Target, a PD(D/E)XK endonuclease domain-containing protein: MAHETAKVGAVSEQLAVAILMANGWDVNIPVAVEAYDLIAEDPEDKRLKRIQVKTVKVRKDAGNKGQLVIKGVKSSGKVYTEDEAHYLAGLYGTYLFLVPNTGQTEYAAKDATQACKKWRTLTLDKRN

Starting design, a 70-residue minibinder: MKISIEEVREAVLRIVRDRFPDDYEAVKELVERGLDEKDIEELRKFPPQLSRLLSAYKILRYLEENGLLQ

A model of the two together, with the target as the first chain:
């Protein structure tokens, strides 16, 4: 079975399922090994979106302290290409930030307030 | 960045009430019993999206019981 680190990553994936479904998405998990974690139907346009789940990181270096960062790279160091994922979904507490994948190594927001303004934000408490 | 399993359970039940109302009472009973391994066959009888949600909850409970839920 997977490393303890892989089990912690599973927390983020399972929370993302709950958050997406709380916001009206239908969620599917690919049977074959793929670059993305989920295929989910977006209630806004009824289209399937390939989603890679990430845990949001908070920077600690002096110049960027508090910055929220979502990494756009695989374990290999290569970016998720636009063909591989539509969104990088950053889990931050009970918030899920849907970041359009534009092939960048990382995506950042100054703080949570800016993140909610920049990115479509789903919450676990969402009704309807 | 910490979430409690109690918050997750409450959210799961809200999702079920809102999206799967016909199954809500059955799911509530199952969740309150603890949703252990013997309940697997019952999960197969639910709509696929509901079964997926309950499977996610079961995994999160397993991780919490092992001290891995942050």
């Amino acid at each position: 079975m997977a490393h303890e680190t892989a089990k912690v990553g599973a927390v983020s994936e399972q929370l993302a399922v709950a958050i997406l479904m709380a916001n009206g998405w239908d969620v599917n998990i690919p049977v074959a090994v793929e670059a993305y974690d989920l295929i989910a139907e977006d209630p806004e346009d009824k289209r399937l979106k390939r989603i890679q789940v990430k845990t949001v990181k908070v920077r600690k270096d002096a110049g960027n302290k508090g910055q929220l960062v979502i990494k756009g790279v695989k374990s290999s160091g290569k970016v998720y290409t636009e063909d591989e994922a539509h969104y990088l979904a950053g889990l931050y507490g009970t918030y899920l930030f849907l970041v359009p994948n534009t092939g960048q190594t990382e995506y950042a927001a100054k703080d949570a307030t800016q993140a909610c303004k920049k990115w479509r934000t789903l919450t676990l408490d969402k009704r309807n | 960045m910490k979430i409690s399993i109690e918050e997750v359970r409450e959210a799961v039940l809200r999702i079920v009430r809102d999206r799967f109302p016909d199954d809500y009472e059955a799911v509530k009973e199952l969740v309150e019993r603890g949703l252990d391994e013997k309940d697997i066959e019952e999960l197969r009888k639910f709509p696929p999206q509901l079964s997926r949600l309950l499977s996610a909850y079961k995994i999160l409970r397993y991780l919490e019981e092992n001290g891995l839920l942050q």

All structures and outcomes here were computed, and no affinity was measured.

The first candidate was L60→F/Y62→H. Binder L60, in helix 4, lay against target V11, Q14 and L15, while Y62 had no steady contact. By the model's reckoning, this was a far weaker binder than the starting design. No reliable pose emerged. The phenylalanine ring may have been too bulky against the target helix, though neither mutation was tested alone.

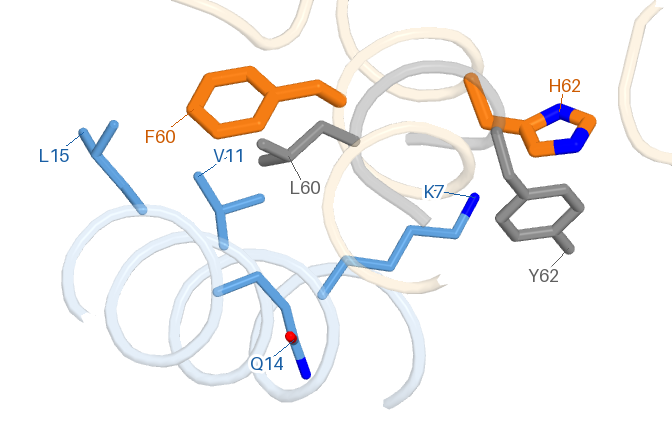
L60→F/Y62→H near target K7, V11, Q14 and L15, with old side chains gray, new ones orange and target residues blue. Here and below, any dashes link polar atoms that lie close in one sampled model; the discussion ignores those that don't recur across predictions.

In M1→L/E7→Q, the binder's N-terminal methionine had rested on target Y92 and G93, and E7, in helix 1, had no lasting partner. Predicted binding improved, making this the running best. L1 kept only the Y92 contact, and Q7 grazed target T94 and L124. Removing a charge beside these uncharged residues may have helped, but the two effects could not be separated.

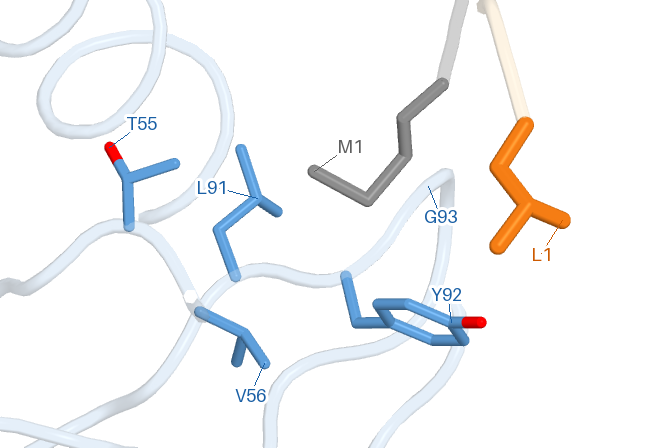
M1→L with target T55, V56, L91, Y92 and G93.

S55→N/Y62→K changed two helix 4 residues that had no steady hold on the target. With this pair, modelled binding improved, and both were carried forward. Neither new side chain engaged the target, but binder R52 shifted from target I29 to N28, gaining a hydrogen bond. The benefit may therefore have been indirect.

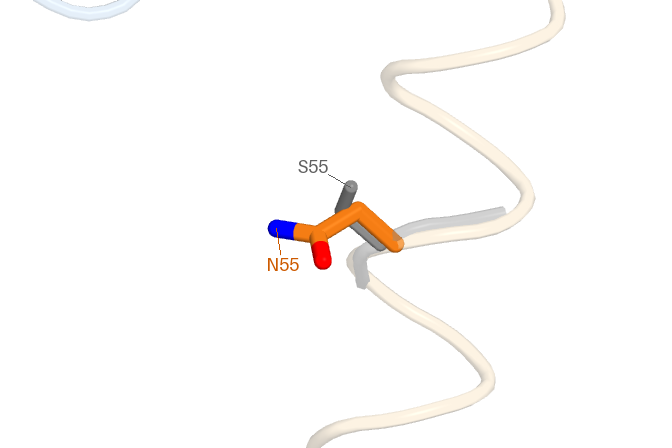
S55→N, with no target residue close enough to draw.

I15→F replaced a helix 1 isoleucine that sat against target M21 and A22. The model rated this candidate far below the running best and could not place it with confidence. That hydrophobic patch probably had room for a branched aliphatic side chain but not for a rigid ring.

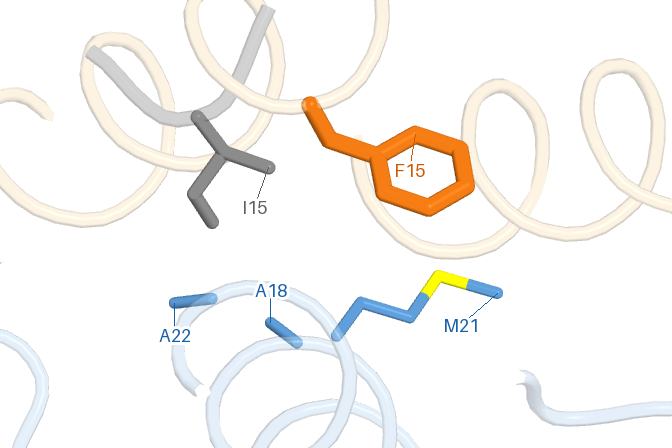
I15→F with target A18, M21 and A22.

Next came Q49→F/L68→E. Binder Q49, in helix 4, touched target M21, D26 and V27 and hydrogen-bonded to the V27 backbone; L68, in the C-terminal loop, leaned on target K7. Predicted binding worsened sharply, leaving no dependable pose. Phenylalanine cannot make glutamine's side-chain hydrogen bond, a plausible cause, although the glutamate may also have contributed.

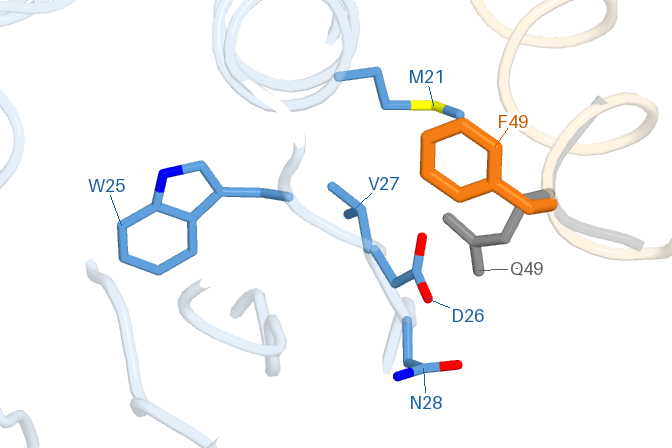
Q49→F laid onto the earlier design's pose, with target M21, W25, D26, V27 and N28.

A56→F enlarged a helix 4 alanine that nestled against target Q14 and V17. With the phenylalanine, computed binding weakened greatly, and the model found no convincing arrangement. The two helices probably approached too closely here to admit a large side chain.

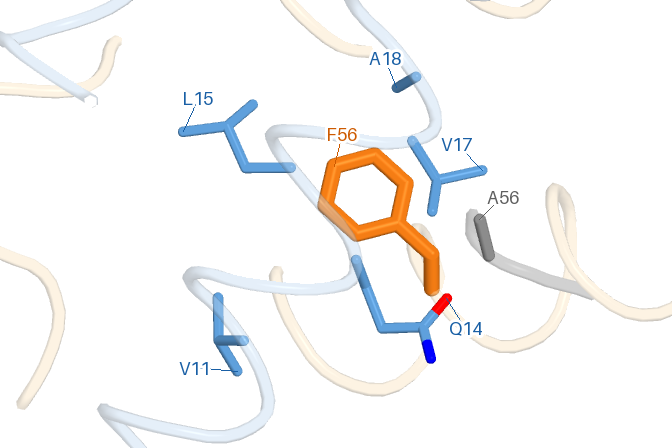
A56→F with target V11, Q14, L15, V17 and A18.

L63→A shortened a helix 4 residue that met target A10 and V11. By the model's reckoning, the variant was a stronger binder, and it became the running best. A63 only brushed target V11, and binder L69 lost its own contact there. These losses did not explain the gain, though a smaller side chain may have let the helix settle more comfortably.

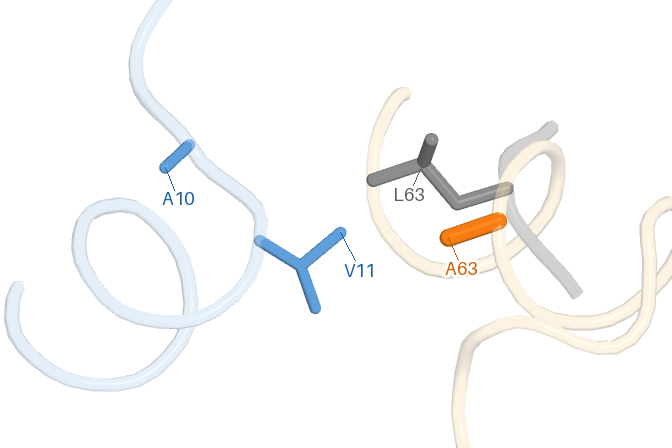
L63→A with target A10 and V11.

L35→I/I59→V combined a binder loop position that had no steady target contact with a helix 4 residue resting on target Q14. Predicted binding held, and the running best stayed unchanged. V59 still reached Q14, so the extra carbon of isoleucine seemed dispensable, and I35 remained uninvolved. Binder R14 moved away from the like-charged target R127, while R19 lost contact with target G24.

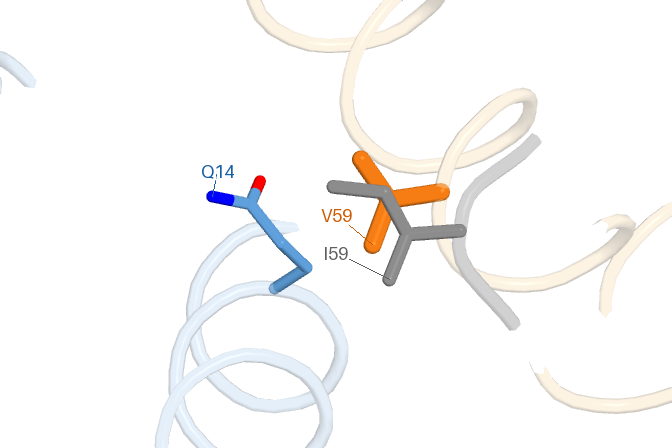
I59→V with target Q14.

In F20→V/A56→L, the binder's loop residue F20 had covered target M21, and A56 had faced target Q14 and V17. With these mutations, modelled binding weakened drastically, and no trustworthy pose remained. Leucine probably crowded position 56 as phenylalanine had, though shrinking F20 could have added to the cost.

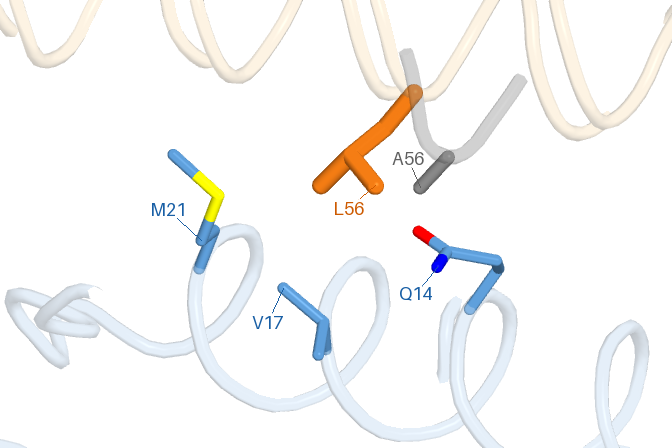
A56→L with target Q14, V17 and M21.

D36→E/I59→V revisited the binder residue touching target Q14, this time alongside a loop aspartate without a steady partner. The model judged the candidate about as good as the running best, and it was not adopted. V59 again met Q14 and E36 found no partner, while binder I15 lost contact with target M21. Either branched side chain seemed adequate at position 59.

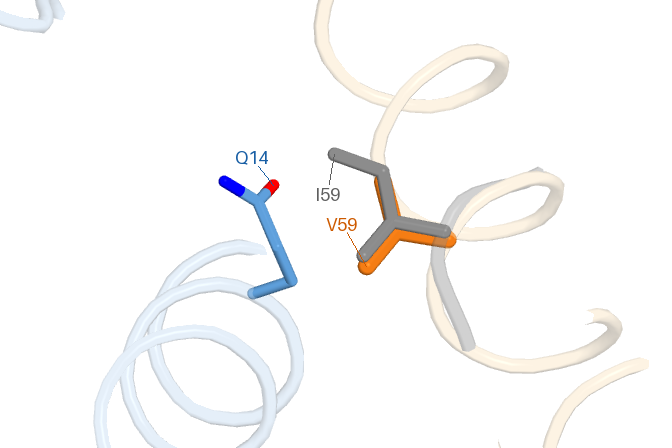
I59→V beside target Q14.

K2→G/I3→V altered the binder's N-terminal loop, where K2 had no lasting contact and I3 lay on target L15, T94 and L124. Predicted binding improved, and the pair entered the running best. G2 lightly touched target G93, while V3 kept L15 and T94 but left L124. A slimmer, more flexible terminus may have fitted this surface better, though neither mutation could be credited alone.

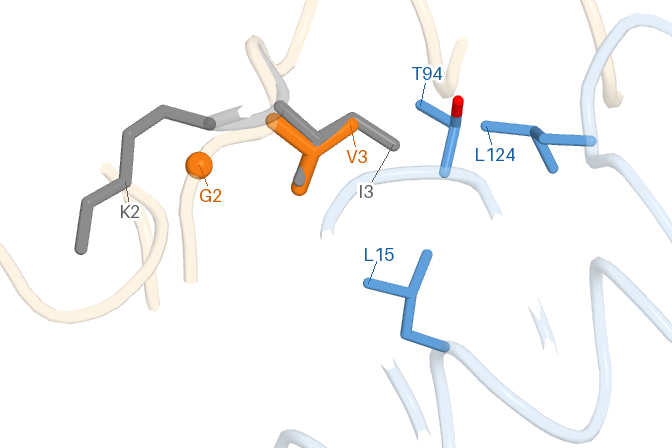
K2→G/I3→V with target L15, T94 and L124.

R19→N replaced a helix 1 arginine that formed a salt bridge with target D26, hydrogen-bonded to the backbones of M21 and W25, and lay against G24. With asparagine, computed binding weakened. N19 held none of these contacts, presumably because it lacked arginine's reach and charge. The effect spread: binder F20 left target M21, binder A56 left target V17, and binder R52 lost its hydrogen bond to target N28.

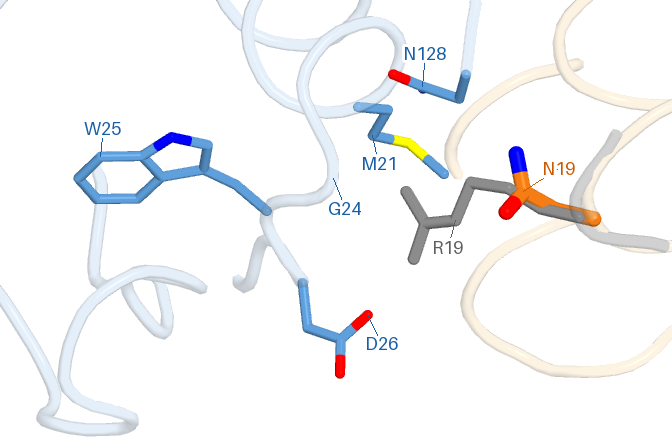
R19→N with target M21, G24, W25, D26 and N128.

L53→F/A63→S changed two helix 4 residues, the first seated on target A18 and M21 and the second by now on target V11. By the model's reckoning, this was a much weaker binder than the running best. Both new residues kept those partners, but binder I15 and F20 lost target M21 while Q49 regained it. The ring may have displaced its neighbors around M21, although a polar serine against valine could also have hurt.

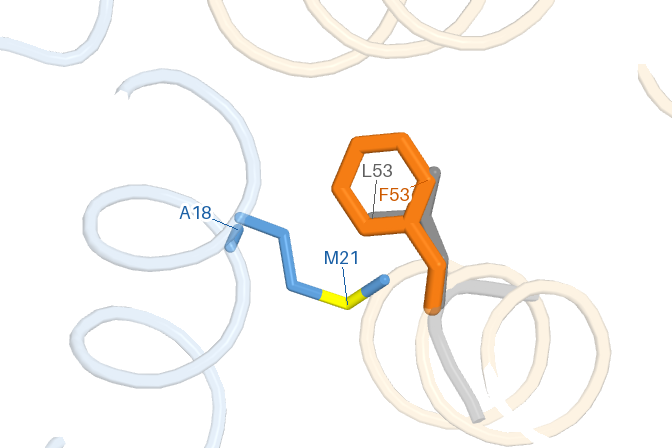
L53→F with target A18 and M21.

In R52→M/L60→S, binder R52 had lain along target V27 and N28, hydrogen-bonding to N28 and the V27 backbone, and L60 had rested on target Q14 and L15. Predicted binding worsened greatly. M52 touched target V17, V27, N28 and I29 without hydrogen bonds, and S60 barely reached L15. Binder L1 and L69 gained contacts while R19 and A56 each lost one. The missing hydrogen bonds, the reduced hydrophobic cover or both were likely responsible.

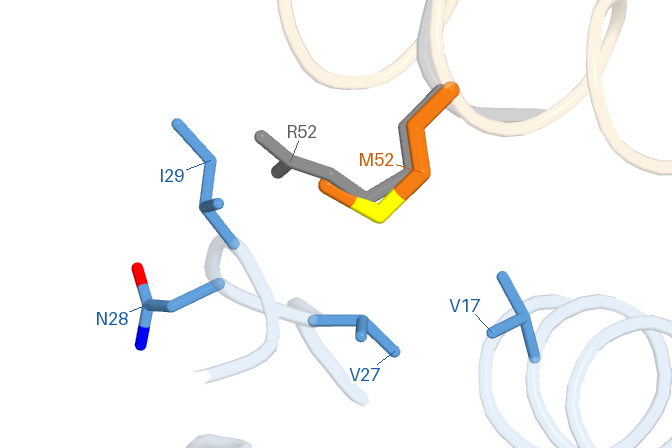
R52→M with target V17, V27, N28 and I29.

L1→M restored the binder's original first residue, where leucine now sat on target V11 and L91. With methionine, modelled binding held steady, and leucine was retained. M1 skimmed target V8, V11, S12, L91 and G93. Binder L60 regained target V11, while R52 packed less closely on target V27 and N28. The result suggested that the earlier gain from M1→L/E7→Q owed more to Q7, although the surrounding sequence had since changed.

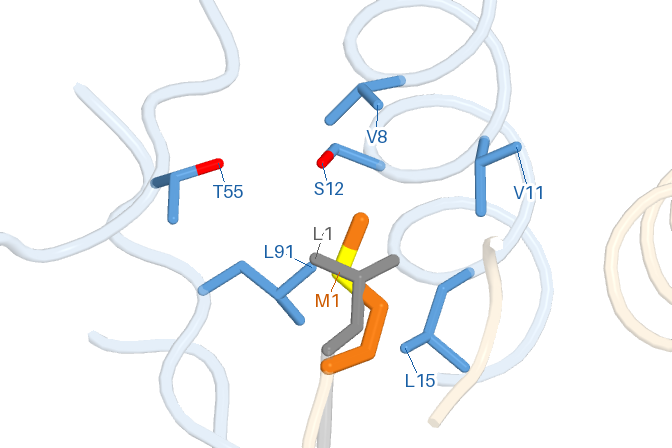
L1→M with target V8, V11, S12, L15, T55 and L91.

L1→Y put an aromatic ring in place of the same leucine on target V11 and L91. The model rated it level with the running best, so it was not carried forward. Y1 hydrogen-bonded to the backbone of target V8 and lay against V8, V11, S12, L15 and L91. Binder L60 regained target V11, but binder V3 lost target L15 and A63 lost target V11. The tyrosine may simply have taken over surface from its neighbors.

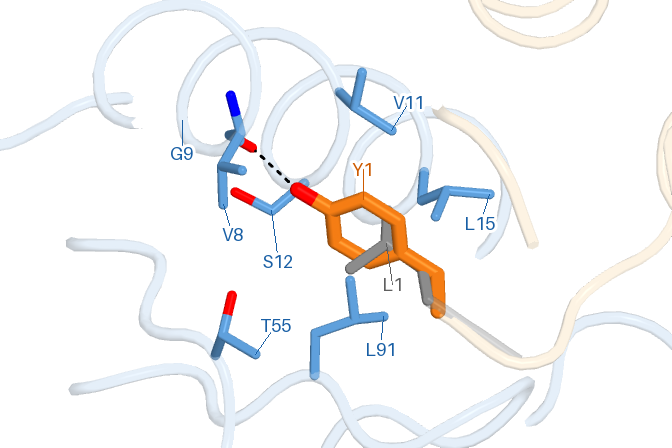
L1→Y with target V8, G9, V11, S12, L15, T55 and L91.

The best design overall carried M1→L/K2→G/I3→V/E7→Q/S55→N/Y62→K/L63→A. It had a confidently modelled interface and was predicted to bind far better than the start.

Final design: LGVSIEQVREAVLRIVRDRFPDDYEAVKELVERGLDEKDIEELRKFPPQLSRLLNAYKILRKAEENGLLQ

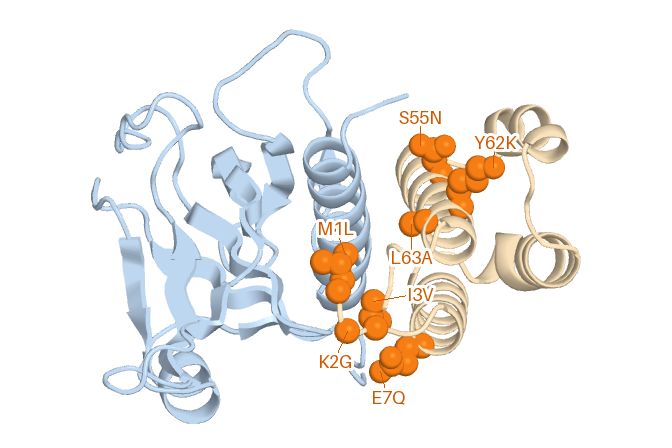
The whole final complex, with the target pale blue, the binder pale orange and side chains that differ from the start as orange spheres.

The predictions favored a close, mostly aliphatic fit along the target helix from V11 to A22. On the binder, that meant isoleucine at 15 and alanine at 56, the two positions where phenylalanine alone was highly damaging. Keeping F20 and L53 around target M21, and L60 on target Q14 and L15, also looked advisable, although these were only changed in pairs. Alanine was preferred to leucine at binder position 63, and either isoleucine or valine served at 59.

Beside that helix, the predictions favored long polar side chains reaching the target's W25 to N28 stretch. Binder R19 supplied a salt bridge and backbone hydrogen bonds, while Q49 and R52, supported by paired mutations only, bonded to the backbone of target V27. The binder's N-terminus was more forgiving, accepting leucine, methionine or tyrosine at position 1 and doing well with G2 and V3 together. The main things to avoid were added bulk in the tightly packed center and the loss of those polar anchors; touching more target residues did not by itself improve predicted binding.